# Shaping a Minibinder to the Surface of Cytidine Deaminase

The surface covered by this 93-residue minibinder was a patchwork of loops, helices and strands on a cytidine deaminase from an unclassified Sphingomonas. It offered aromatic rings to pack against, arginines to pair with, and exposed backbone for hydrogen bonding.

Target sequence: MNDVKPQHLIAEARKAARNAYAPYSGFGVGAAVLLTDGTIVTGANFENASYGLSLCAETVALATISAQGRLRDVAEIGVIGGLIGPDGPQGTTPVSPCGRCRQIINEAAQLGDRDLPIHCGAAEGDAITTYKLSELLPAAFGPKDLL

Starting binder sequence: DELLDRVRRARSARAAVRWLREQGFRFDGLSERSLEVYRALLDTHADGLEALVDVFRRMRFASAEEREAYAEALRGFHHQSAAQLVDFLRDGN

Folding the sequences together gives this model.
Amino acid sequence: MNDVKPQHLIAEARKAARNAYAPYSGFGVGAAVLLTDGTIVTGANFENASYGLSLCAETVALATISAQGRLRDVAEIGVIGGLIGPDGPQGTTPVSPCGRCRQIINEAAQLGDRDLPIHCGAAEGDAITTYKLSELLPAAFGPKDLL
Amino acid sequence: DELLDRVRRARSARAAVRWLREQGFRFDGLSERSLEVYRALLDTHADGLEALVDVFRRMRFASAEEREAYAEALRGFHHQSAAQLVDFLRDGN
């Protein structure tokens, strides 16, 4: 188990969020995913004019991890977001993953057989609310139901 | 809370919407109860955004003010899918 503090994941998520592509919603999100070997992979919104094709920050990070062959190695996730201002996302209200991203995170969690901590922070300030994935998806549907 | 538990345990948001309609739930309100349902759909299901877009696209909003009231209420959910739904409502599409 790695000794990475939640504040460090939040800082990495904030760095990633500065690159969010969210011209349609104006809501920028960054994610930082800690792997079991201590590496961190980040992502930020990748919106599309066709809203069904938009990818949230967590999905971008996890898709990158999957392309690296490391989808079984996800240990913890930090996420932040806010309305995009002149200097990037702003605000002190913590965000949480949406249902689409909760389901994507669950795929990785079941493959790695871990109930993942998800650290929900804000664009600014010190507020962090940590959930276990099982708290966010109490009736999860995933690989164990199909494979 | 059995209604919300059932919404969260559905196989999809579209399935939950169908079940809610069968129970007499109406998507034409902004009561605290209605907001709890909208939030559960967006928070829990991969297709929550698409399902609510479909619901709200078929609604006959009485005015731009009514659409804005929905947008303002949903803005408080503080995540990407809610933000995209707000954008949908404000675009008038």

Initially, helix 3 of the binder met target G99 and R102, while helix 4 met target Y51 and R100. Binder loop residues H78 and H79 lay against target T93 and C98, and helix 6 covered a patch that included target Y24, F27, N45, S54 and C56.

All structures and binding effects described here came from computation rather than experiment. Each variant was made from, and compared with, the working design, meaning the best sequence up to that point.

## The arginine at target position 100 and the cysteine contacts

The variant R9N/E50S/R75N was predicted to impair binding severely. In the starting binder, R9 had rested on target A139, E50 had formed a salt bridge with target R100, and R75 had grazed target L83. Serine cannot supply that bridge's negative charge, a plausible cost, but no reliable complex emerged to separate the three effects.

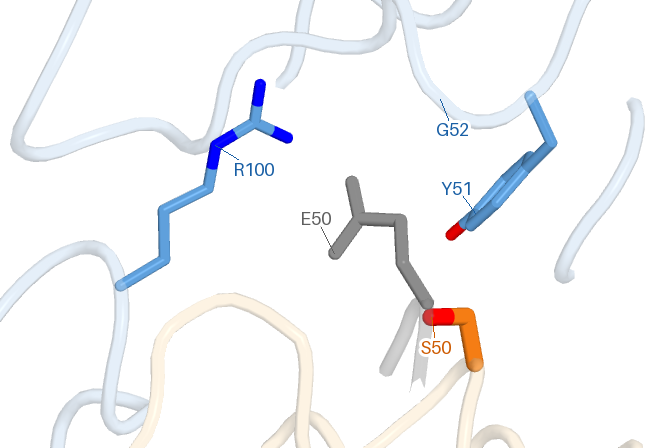
The E50S site is shown with target Y51, G52 and R100, with the old side chain in gray, the new one in orange and target residues in blue. Dashes in these pictures mark polar contacts in a single prediction; the text counts only contacts that most of the models share.

With A46W/R75I/H79W, predicted affinity fell steeply. Besides altering the peripheral R75, this variant put tryptophans at two binder loop positions that had packed against target Q103 and C98. The large rings may have lacked room, although their placement was too uncertain to tell.

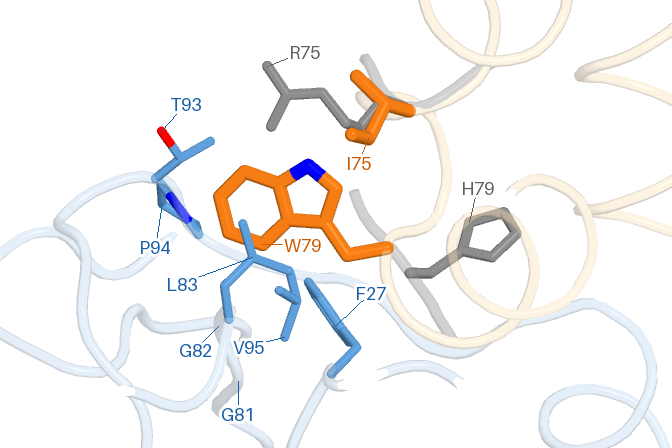
H79W and R75I are overlaid on the earlier design's pose, near target F27, L83 and T93.

L42A/Q80K/D87N was expected to be a much weaker binder. Binder L42 had shared a backbone hydrogen bond with target G99, and D87 had leaned on target Y24. Q80 had hydrogen-bonded to target N45 and packed against C56, a setting that may suit a neutral amide better than a charged lysine. No dependable pose was found, and the starting sequence remained the working design.

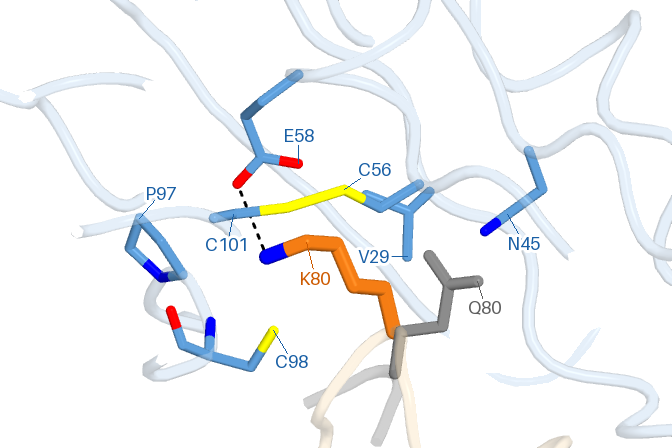
Q80K is shown with target V29, N45, C56 and E58.

## Target Y51 and the backbone at G99

Predicted affinity rose with H45Q/V53L/Q84Y, which became the working design. On binder helix 6, position 84 traded a hydrogen bond to target S54 for packing against S25 and Y51. L53 kept the contact that valine had made with target Y51, Q45 stayed marginal near target G99 and R100, and binder S81 lost its packing on target C98. Fuller coverage of the Y51 ring may explain the gain, though no mutation was tested alone.

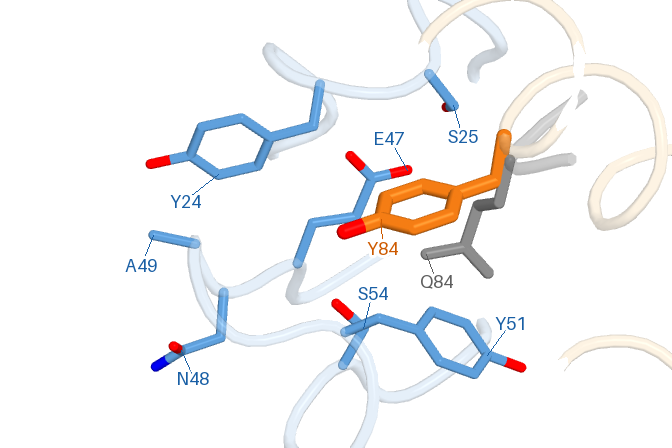
Q84Y is shown among target Y24, S25, Y51 and S54.

The single mutation L42M was predicted to impair binding. Methionine at this helix 3 position preserved the backbone hydrogen bond to target G99, so the contacts did not account for the loss.

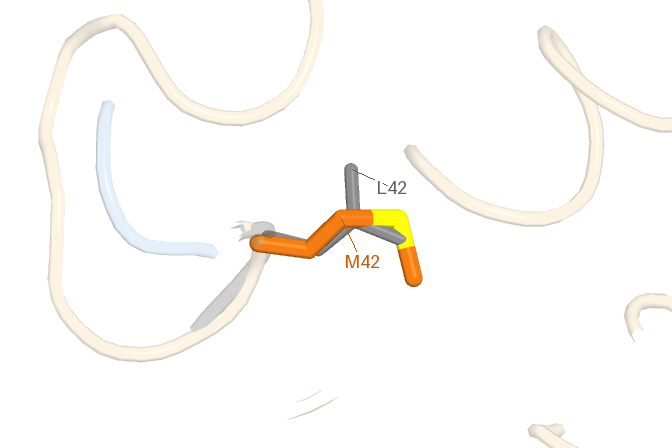
L42M is shown with no target residue near enough to draw.

D43E/H79M/Y84M was predicted to improve binding and was carried forward. Binder E43 retained aspartate's interactions with target G99 and R102, including the salt bridge to the arginine. M79 packed on target S96 as well as C98, and M84 lay against target E47, Y51 and S54. Nearby, binder H78 gained a backbone hydrogen bond with target S96, while Q80 gained a hydrogen bond to target E47 and lost its packing on V29. The flexible methionines may have let this segment settle more snugly.

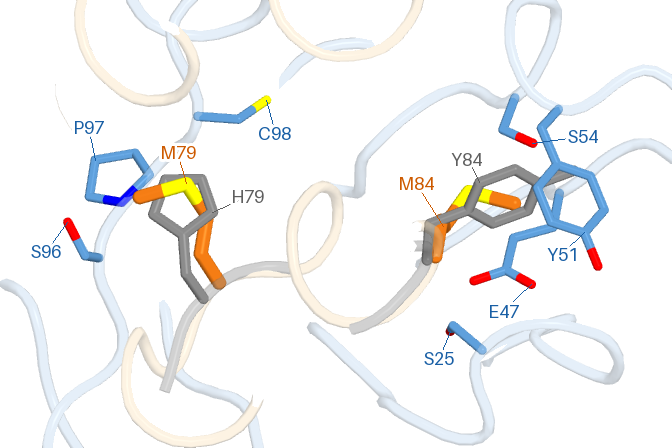
Y84M and H79M are shown with target E47, Y51, S54, S96 and C98.

For L42T/E43P/Q80E, predicted affinity fell sharply, and the complex could not be modelled with confidence. Binder positions 42 and 43 had both bonded to the backbone of target G99. Proline lacks an amide hydrogen, tends to distort helices and cannot form a salt bridge with target R102. Glutamate at binder position 80 might also have been repelled by target E47, the glutamine's former partner.

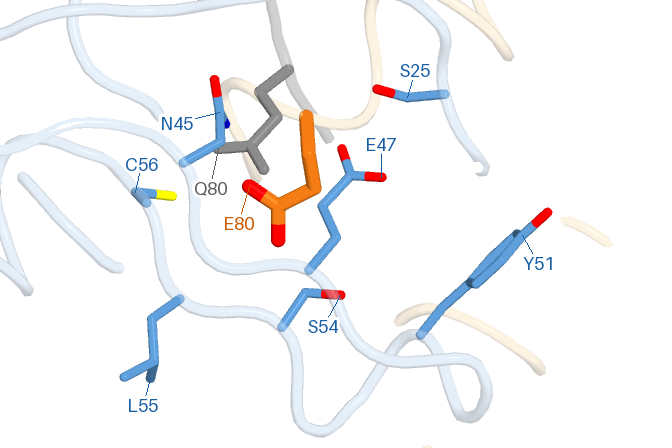
Q80E is shown near target N45, E47, S54 and C56.

L49I was expected to bind far more weakly. Both leucine and isoleucine only brushed target Y51, leaving the result unexplained by contacts. One possibility is that branching close to the backbone disturbed the packing of binder helix 4.

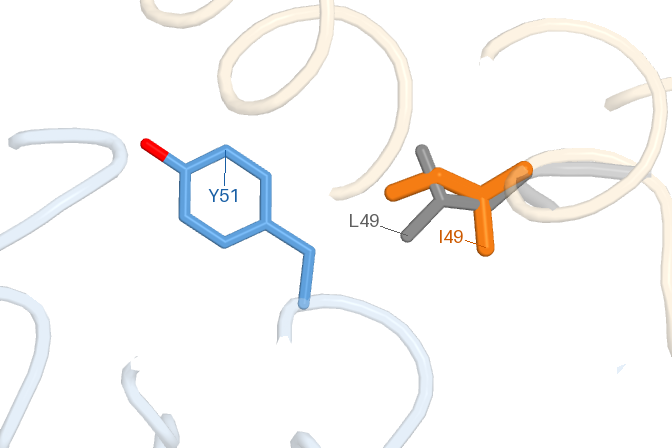
L49I is shown beside target Y51.

## Target L136 and the helix bearing R100

With T44Q, predicted affinity rose, giving a new working design. Threonine on binder helix 3 had only skimmed target G99, L136 and L137, whereas the longer glutamine made a hydrogen bond to the backbone of L136. That bond apparently outweighed the loss of binder R9's packing on target A139 and of E43's backbone bond with target G99.

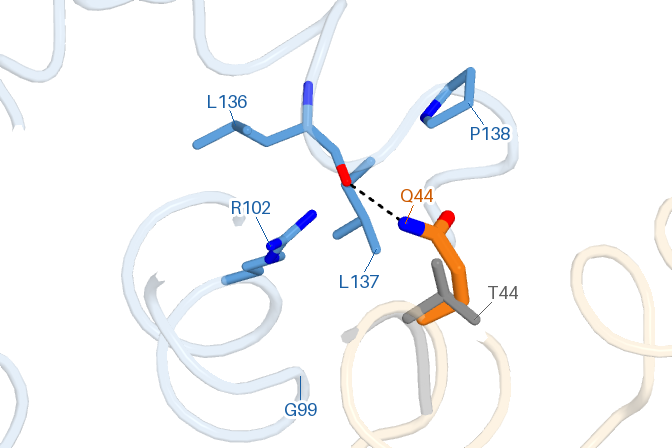
T44Q is shown with target G99, R102, L136 and L137.

Q44L/A46G/R75M was predicted to impair binding greatly. Leucine, having no polar side-chain group, lost the bond to target L136, and glycine gave up alanine's packing on target Q103. Binder E43 also lost its backbone hydrogen bond to target R102. M75 did pack against target L83, but this seemed too little compensation.

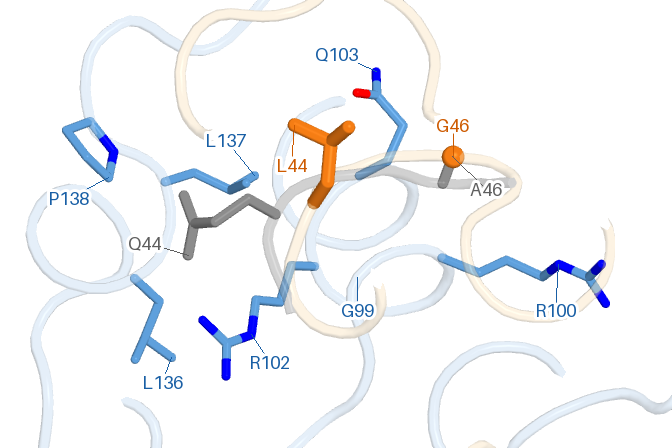
Q44L and A46G are shown with target G99, R100, Q103 and L136.

The combination L42D/E50Q/L53R was expected to be a much weaker binder and yielded no trustworthy pose. It introduced a charge at binder position 42, beside target G99, and neutralized the partner of target R100. It also replaced the leucine against target Y51 with a charged side chain. Any of these changes could have contributed.

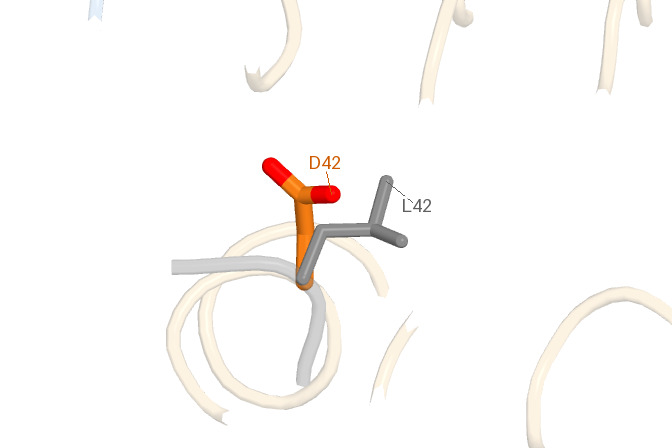
L42D is overlaid on the earlier design's pose, with no target residue near enough to draw.

A large fall in predicted affinity followed R8Y/E50R/A83K. Binder R8 had been peripheral, near target P138 and A139, but E50 had packed on target G52 and paired with R100, and A83 had sat against target F27. Repulsion between arginines and crowding by lysine are reasonable suspects, although the binding geometry remained unresolved.

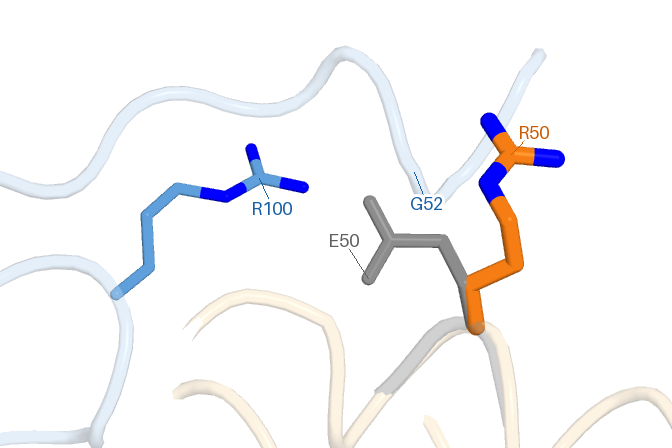
E50R is overlaid on the earlier design's pose, beside target G52 and R100.

## The surface beneath binder helix 6

Restoring tyrosine through M84Y was predicted to impair binding. Methionine had contacted target Y24, S25, E47 and Y51, while tyrosine dropped Y24 and added a hydrogen bond to S54. Binder E50 shifted from target G52 to Y51 and lost its salt bridge with R100, and binder D87 lost a hydrogen bond to Y51. Binder L49 gained packing on Y51 and E43 regained its backbone bond to target G99, apparently without offsetting these losses. This isolated change suggested that a flexible side chain suited the surrounding network better than a rigid ring.

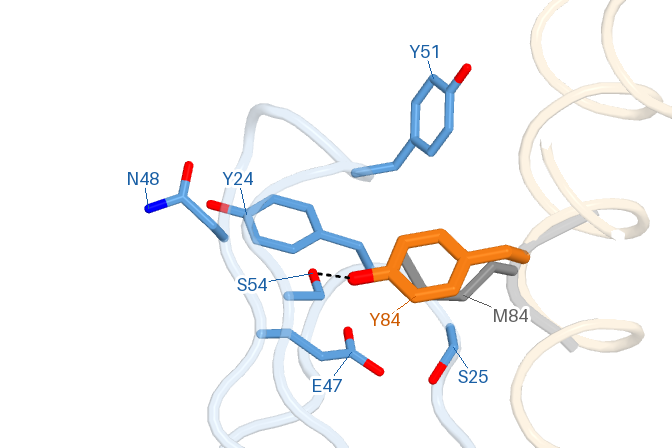
M84Y is shown among target Y24, S25, E47, Y51 and S54.

S81D left predicted affinity essentially unchanged and was not retained. Serine had scarcely reached target C98, whereas aspartate packed against it and formed a salt bridge with target R100. Binder E50 lost its own bridge to that arginine, so one ion pair seems simply to have replaced another.

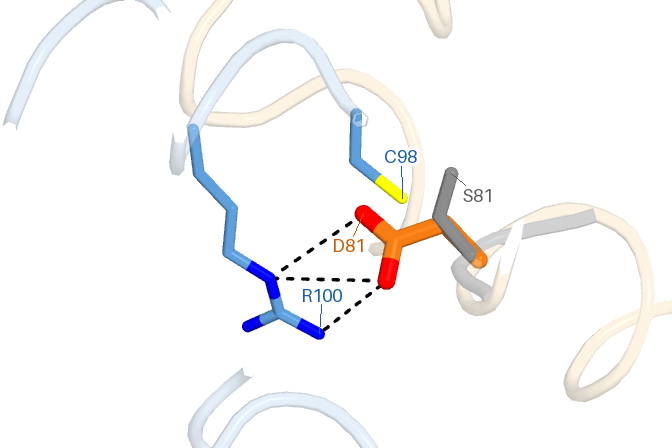
S81D is shown with target C98 and R100.

Predicted affinity fell markedly with F77L/Q80G/A83V, for which no convincing complex was obtained. Binder F77 had made only glancing contact with target S96. Glycine removed the side chain that had bonded to target E47 and packed on C56, and it may have loosened helix 6. Valine added bulk where alanine had fitted against target F27.

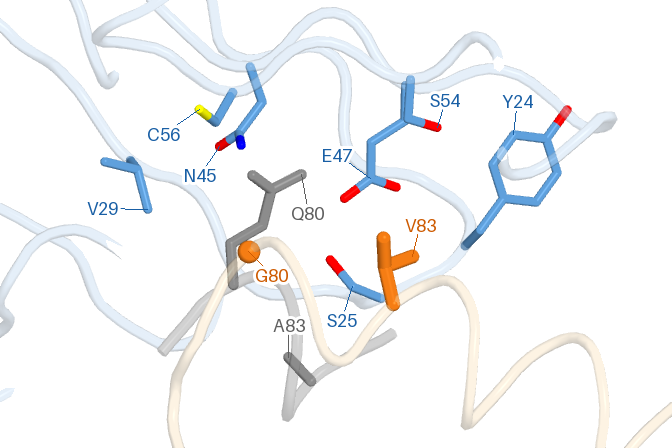
Q80G and A83V are shown with target Y24, N45, E47 and C56.

## The binder loop at target Q103 and its flanking contacts

L42I/A46R/E50D was predicted to impair binding substantially. Yet I42 kept the backbone bond to target G99, R46 packed on target Q103, and the shorter D50 still paired with target R100, though it no longer packed on G52. Farther away, binder H78 lost its backbone bond to target S96, M79 its packing on S96, and M84 its packing on target Y24. The binder may have shifted, preserving local contacts at the expense of distant ones.

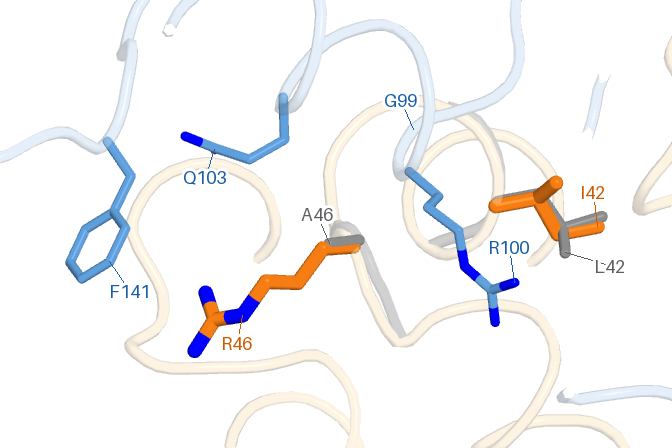
A46R and L42I are shown with target G99, R100, Q103 and F141.

A46F/Q80E/M84F was expected to be a far weaker binder, and its position on the target was uncertain. Rigid rings replaced the alanine against target Q103 and the methionine against target Y24 and Y51, while an acid replaced the glutamine bonded to target E47. Crowding and charge repulsion were both plausible causes.

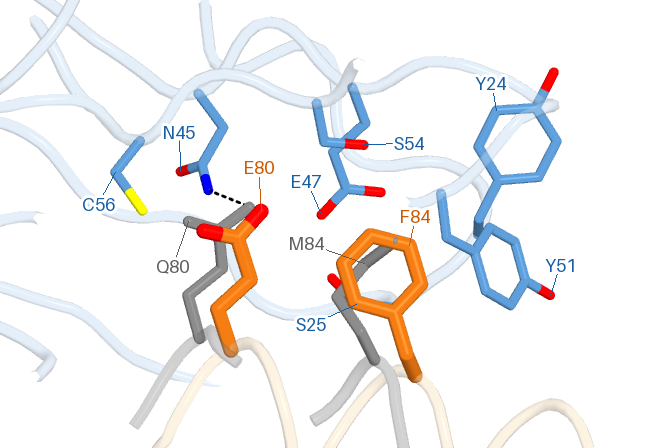
M84F and Q80E are shown with target Y24, E47, Y51 and C56.

## The interface as a whole

The best design carried D43E/T44Q/H45Q/V53L/H79M/Q84M relative to the start. Its predicted affinity was far higher than that of the starting binder, and its interface was modelled with confidence.

Final binder sequence: DELLDRVRRARSARAAVRWLREQGFRFDGLSERSLEVYRALLEQQADGLEALLDVFRRMRFASAEEREAYAEALRGFHMQSAAMLVDFLRDGN

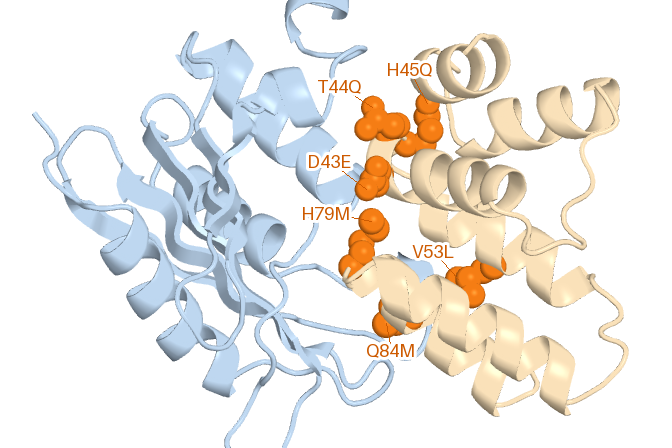
The whole final complex is shown with the target in pale blue, the binder in pale orange and side chains that differ from the start as orange spheres.

Along the target's arginine-bearing helix, the predictions favored glutamates at binder positions 43 and 50, paired with target R102 and R100. A second acid near R100 added nothing. They also favored leucine at 42, whose backbone bonded to target G99, and glutamines at 44 and 80, which reached the target L136 backbone and E47, respectively.

For packing, the predictions favored leucine at binder position 53 against target Y51, and methionine at 84 against target Y24, S25, E47 and Y51. Methionine at 79 covered target S96 and C98, beside the backbone bond from binder H78, while small alanines at 46 and 83 fitted target Q103 and F27. Single mutations supported L42, Q44, L49 and M84 over the alternatives tested singly, whereas the other preferences rested on combined changes.

The predictions disfavored variants that removed the acidic partners of the arginines, replaced Q80, or altered the two alanines. They also argued against assuming that conservative swaps are harmless, since those at binder L42 and L49 lowered predicted affinity with no evident change in contacts.